Mutations in a nanobody directed at Arabidopsis At1g05835

The site on At1g05835, an uncharacterized protein from Arabidopsis thaliana, mixes aliphatic side chains with amides and charges of both signs across its strands and loops. A binder must cover the nonpolar surface without leaving the adjacent polar groups buried and unpaired. All structures and binding effects described here are computed, and none has been measured.

Target sequence: AICEGKSSEPAVRQTQVKWREGKKFRVEVMNKCPMCPIINLRLKCQGFPQSLVDPTFLRVLSSSAGNCVVNDGLPLSPMQTLSFNYSNTHQFALRPLSWSFQCE

Starting nanobody sequence: EVQLVESGGGLVQPGGSLTLSCAASGFSISIALMAWYRQAPGKKRELVAGISPSGRAAYMDSVKGRFTISRDNAKNSVYLQMNSLRAEDTAVYYCAAFRDIGGVEPSYWGQGTLVTVSS

Predicted complex (target, then binder):
């Protein structure tokens, strides 16, 4: 059915961007489904501190369990990308954990 | 036992307004993503609007600017203010809750309340 394959899994990409005083990472979270909004998107975010990001983009529910909420769980439209940055000496692993496609 | 009970549906003319209410019992909505869905005759159920535990709201394009979702955690209730109603808004409207632990589908559904927009 619509958006049921691995190819439809939301994408999380990080790129290091130029920064005057250290390292800055751009995170892009994308709903790869062309047809359906995605809601309640969670990322595995082991050890990620809330202080590095505005909670409206990424809210740390449990740093130890590695559970973070993207966009407060609110819908991202088909093919929508949410972007935010953080500054740290190291890049954190951020991977999709769970999500719900809202197909008709 | 968890219950979501919708109310406020009815018959309204095009251009009119209605307010839907959803009263929750058996759990606290304060930590839940709450949402309204609707199902028109012959169509599948579709998401209309969502509201986060922090009070941020998002809307599907078809209702943006006309509908407002809100929550009152003290009353354990969620509301949908529907303005500028159109015939295509005719549907059974359902309240739904996503628990704070992730899942593919809402944890709880209400029974639905019928909204009919007709001349």
């Amino acid at each position: 059915a619509i958006c049921e394959g691995k190819s439809s899994e939301p994408a999380v990409r990080q790129t290091q961007v130029k920064w005057r005083e250290g390292k800055k990472f751009r995170v892009e979270v994308m709903n790869k489904c062309p047809m359906c909004p995605i809601i309640n998107l969670r990322l595995k975010c082991q050890g990620f501190p809330q202080s590095l990001v505005d909670p409206t983009f990424l809210r740390v529910l449990s740093s130890s369990a590695g559970n973070c909420v993207v966009n407060d769980g609110l819908p991202l439209s088909p093919m929508q990308t949410l972007s935010f940055n953080y500054s740290n000496t190291h890049q954190f692993a951020l991977r999709p954990l769970s999500w719900s496609f809202q197909c008709e | 036992e968890v219950q979501l009970v919708e109310s406020g549906g009815g018959l309204v003319q095009p251009g009119g307004s209605l307010t839907l209410s959803c009263a929750a019992s058996g759990f606290s909505i304060s930590i839940a993503l709450m949402a309204w869905y609707r199902q028109a005759p012959g169509k599948k159920r579709e998401l209309v609007a969502g509201i986060s535990p922090s009070g941020r709201a998002a809307y599907m394009d078809s209702v943006k600017g006309r509908f407002t979702i809100s929550r009152d955690n003290a009353k354990n209730s969620v509301y949908l203010q529907m303005n500028s109603l159109r015939a295509e808004d005719t549907a059974v409207y359902y309240c739904a809750a996503f628990r704070d632990i992730g899942g593919v589908e809402p944890s709880y559904w209400g029974q639905g309340t019928l909204v009919t927009v007709s001349s």

Each mutant is built on and compared with the working design, the best one so far. Residues belong to the binder unless assigned to the target.

The first mutant combines F98I and S107R in the CDR3 loop. F98 rests against target I39 and N40, while S107 has no stable partner. The pair is predicted to tighten the binder's hold and is kept. I98 touches only target I39, and R107 remains unengaged, so the contacts do not explain the gain.

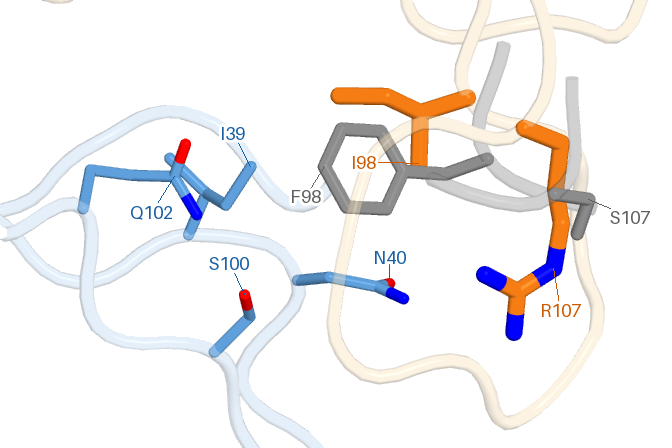
F98I and S107R near target I39, N40, S100 and Q102, with old side chains gray, new ones orange and target residues blue. Only one of the repeated predictions is pictured each time, with dashes for its possible hydrogen bonds; the text follows the consensus of the predictions, so the two can differ.

G103L replaces a CDR3 glycine that grazes target N40. The model expects that binding probably falls, and the mutation is dropped. L103 meets target S98 and makes a backbone hydrogen bond to target S100, but L33, L47 and R56 lose contacts, which may outweigh those gained.

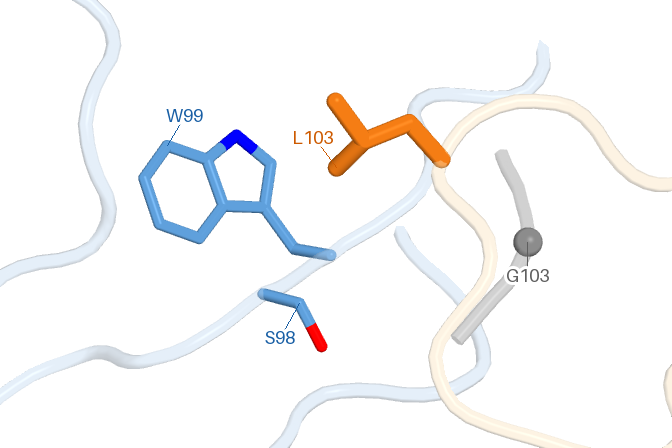
G103L with target S98 and W99.

P106Q changes a CDR3 proline lying lightly against target Q102. It appears favorable to predicted binding and joins the working design. Q106 finds no lasting partner, but hydrogen bonds form from E105 to target N40 and from S54 to target D72, while V104 loses its bond to target S100. Removing the rigid proline may let the loop settle differently.

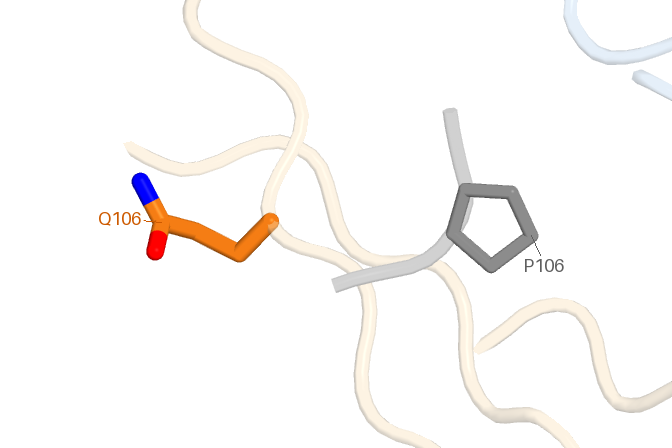
P106Q, with the previous binder superimposed on the new pose.

The next mutant pairs D100E with G103L. D100 forms a salt bridge with target R42, and G103 now brushes target N67. The modelled hold is slightly tighter, and both are kept. E100 retains the bridge and adds a hydrogen bond to target N40, while L103 contacts target L97. Glutamate's longer reach may help, or leucine may suit the altered loop; the effects are not separated.

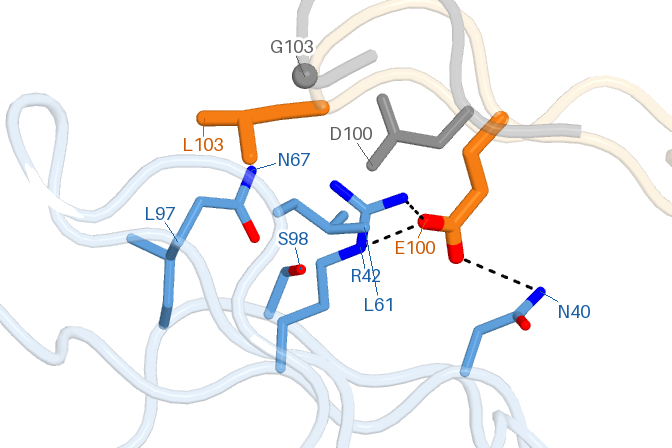
D100E and G103L with target N40, R42, N67 and L97.

E100D and G102D alter that glutamate, which engages target N40 and R42, and a glycine whose backbone bonds to target R42. The model expects binding to stay about level, and neither is adopted. D100 keeps only the salt bridge and D102 has no stable contact, suggesting that the charge pair matters more than the neighboring hydrogen bonds.

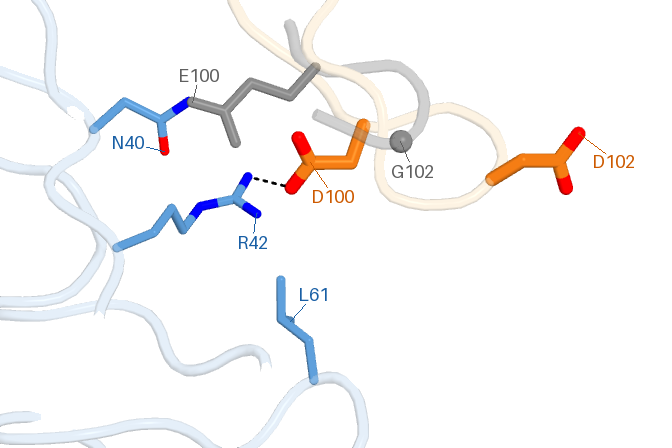
E100D and G102D with target N40, R42 and L61.

S30T changes an unengaged CDR1 serine, alongside S54R at a CDR2 serine hydrogen-bonded to target D72. Together they seem inconsequential for predicted binding and are not kept. T30 remains unengaged, R54 approaches the like charge of target R59, and R56 loses its salt bridge to target D72. New contacts from Y37 and R107 may compensate.

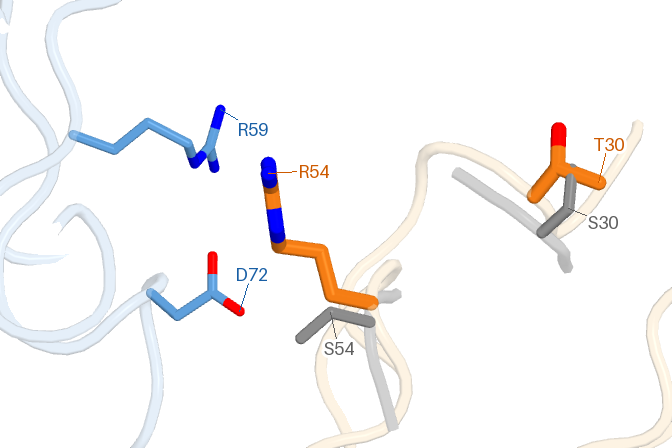
The S54R and S30T mutant, with target R59 and D72.

A58G removes a CDR2 methyl group that sits against target L74 and P75. The computed hold tightens slightly, and the mutation is retained. G58 only skims those residues, and S52 loses a hydrogen bond to target D72, so the contacts offer no clear reason for the improvement.

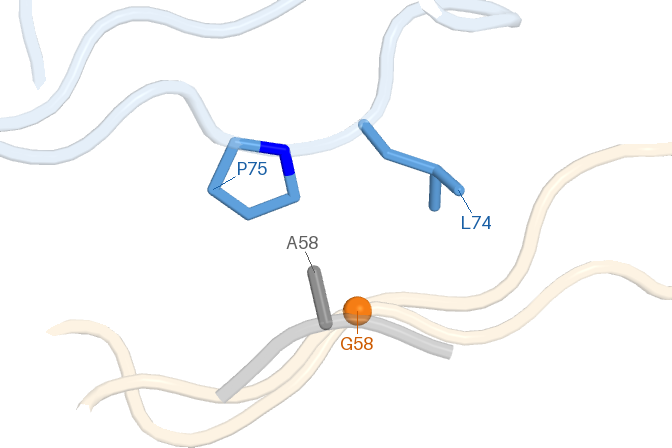
A58G with target L74 and P75.

S54Y and R56S come together in CDR2. S54 hydrogen-bonds to target D72, while R56 forms a salt bridge with it, lies against target L74, and bonds to target N71 and the backbone of target T56. The model expects binding to rise slightly, and both are carried forward. Y54 spreads over target R59, L61, V69 and D72, whereas S56 only hydrogen-bonds to target D72. The aromatic ring's coverage plausibly offsets the loss of arginine.

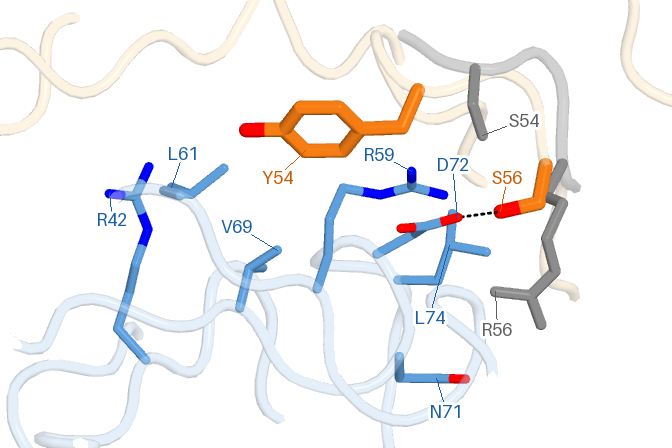
S54Y and R56S with target R59, L61, V69, N71, D72 and L74.

S52N enlarges a CDR2 serine nestled against target D72 and L74. It appears strongly unfavorable to predicted binding and is discarded. The binder can no longer be placed reliably, so new contacts cannot be assigned. The position may lack room for an amide.

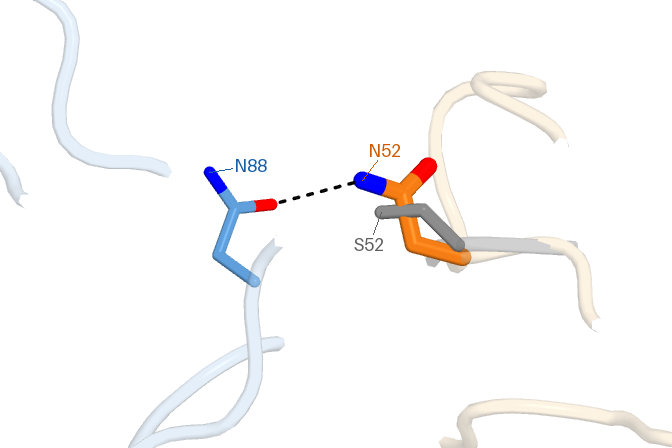
S52N near target N88, with the previous binder superimposed on the new pose.

A57R replaces a CDR2 alanine in marginal contact with target L74. The predicted hold loosens slightly, and alanine stays. R57 makes the same faint contact, while Y54 loses touch with target V69. The long side chain may disturb the loop without finding a partner.

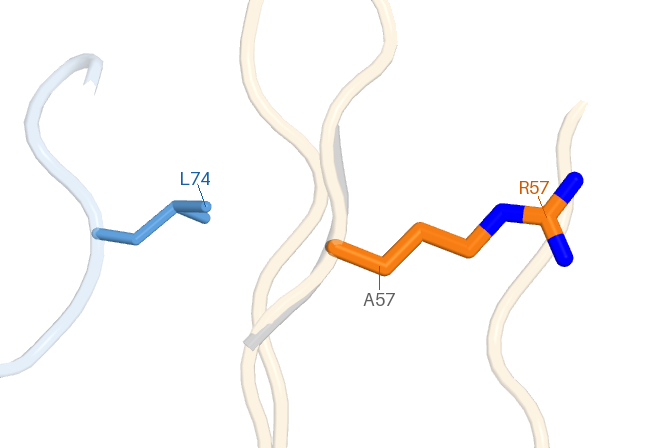
A57R with target L74.

S52V and E100N change the serine beside target D72 and L74 and the glutamate that contacts target N40 and R42. The model expects binding to fall sharply, and both are dropped. No dependable binding arrangement emerges. Crowding by branched valine, loss of the salt bridge, or both could be responsible.

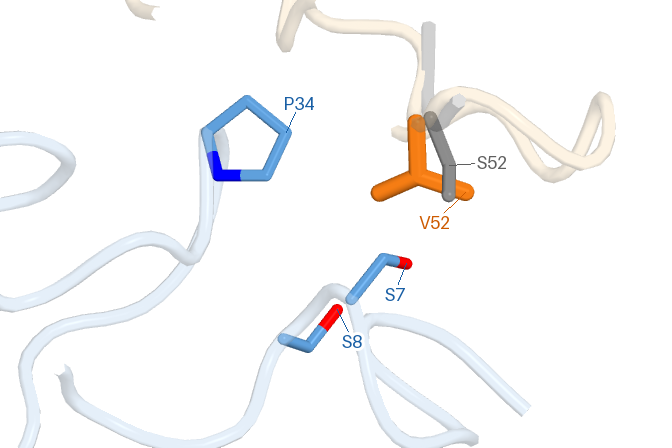
S52V near target S7, S8 and P34, with the previous binder superimposed on the new pose.

S56R returns arginine to a position where serine hydrogen-bonds to target D72. It seems favorable to predicted binding and is kept. R56 recovers the salt bridge to target D72, the hydrogen bonds to target N71 and T56, and the contact with target L74. The design now differs from the one preceding the S54Y and R56S pair only by Y54, and both steps were gains, so tyrosine earns credit of its own.

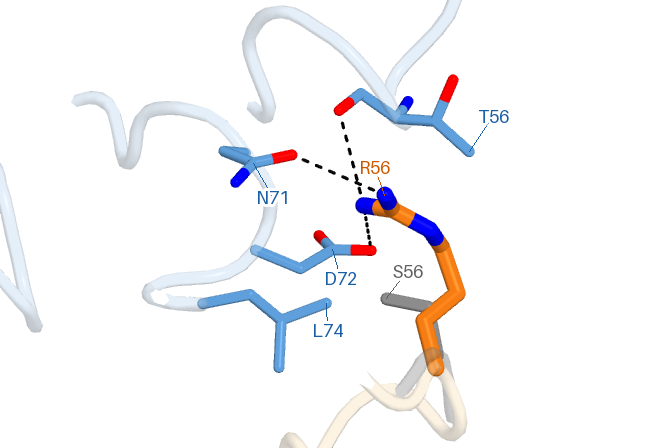
S56R with target T56, N71, D72 and L74.

G58Y and E100K alter the glycine skimming target L74 and P75 and the glutamate paired with target R42. The modelled hold is much looser, and neither is retained. Y58 lies on target L74 and P75, while K100 bonds to target N40 and S98 but forfeits the salt bridge. Charge reversal beside target R42 is a likely cost, although bulk at position 58 may contribute.

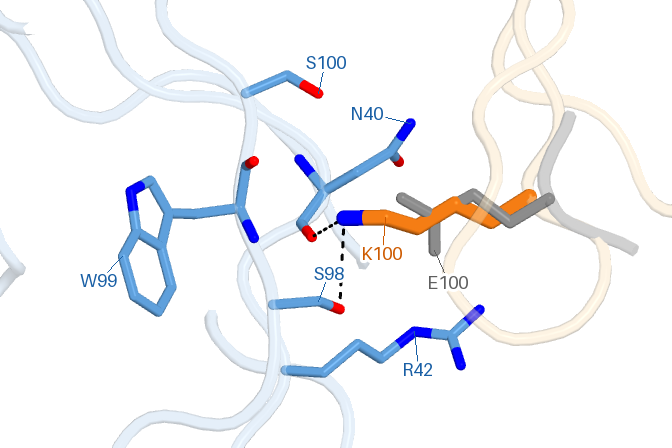
E100K with target N40, R42 and S98.

R56K substitutes lysine for the arginine that engages target T56, N71, D72 and L74. The model expects binding to fall, and arginine stays. K56 still rests on target T56 and L74 but makes neither the hydrogen bonds nor the salt bridge. Charge alone seems insufficient, probably because arginine's flat guanidinium group can reach several acceptors at once.

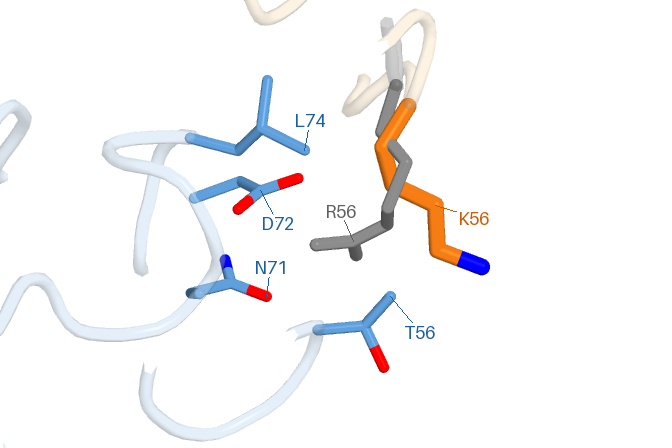
R56K with target T56, N71, D72 and L74.

The best design overall carries S54Y, A58G, F98I, D100E, G103L, P106Q and S107R. It is predicted to bind far better than the starting nanobody, through a confidently modelled interface.

Final sequence: EVQLVESGGGLVQPGGSLTLSCAASGFSISIALMAWYRQAPGKKRELVAGISPYGRAGYMDSVKGRFTISRDNAKNSVYLQMNSLRAEDTAVYYCAAIREIGLVEQRYWGQGTLVTVSS

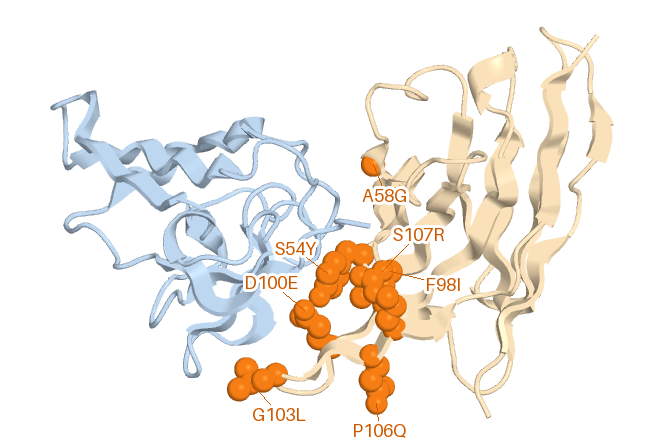
The final complex, with the target pale blue, the binder pale orange and side chains that differ from the start as orange spheres.

The predictions favor a binder whose CDR2 surrounds target D72, with a small serine at 52, tyrosine at 54 over target R59, L61 and V69, arginine at 56 and, by a slight margin, glycine at 58. In CDR3 they favor an acidic side chain at 100 facing target R42, and glutamine over proline at 106. I98 on target I39 and R107 bonded to target Q102 are supported only as a pair. The unmutated L33, Y37, K44, L47, M60 and E105 complete the interface. The predictions argue against serine or lysine at 56 and, mildly, arginine at 57. The largest predicted losses accompany enlargement at 52 or removal of the negative charge at 100, although the latter is seen only alongside other mutations.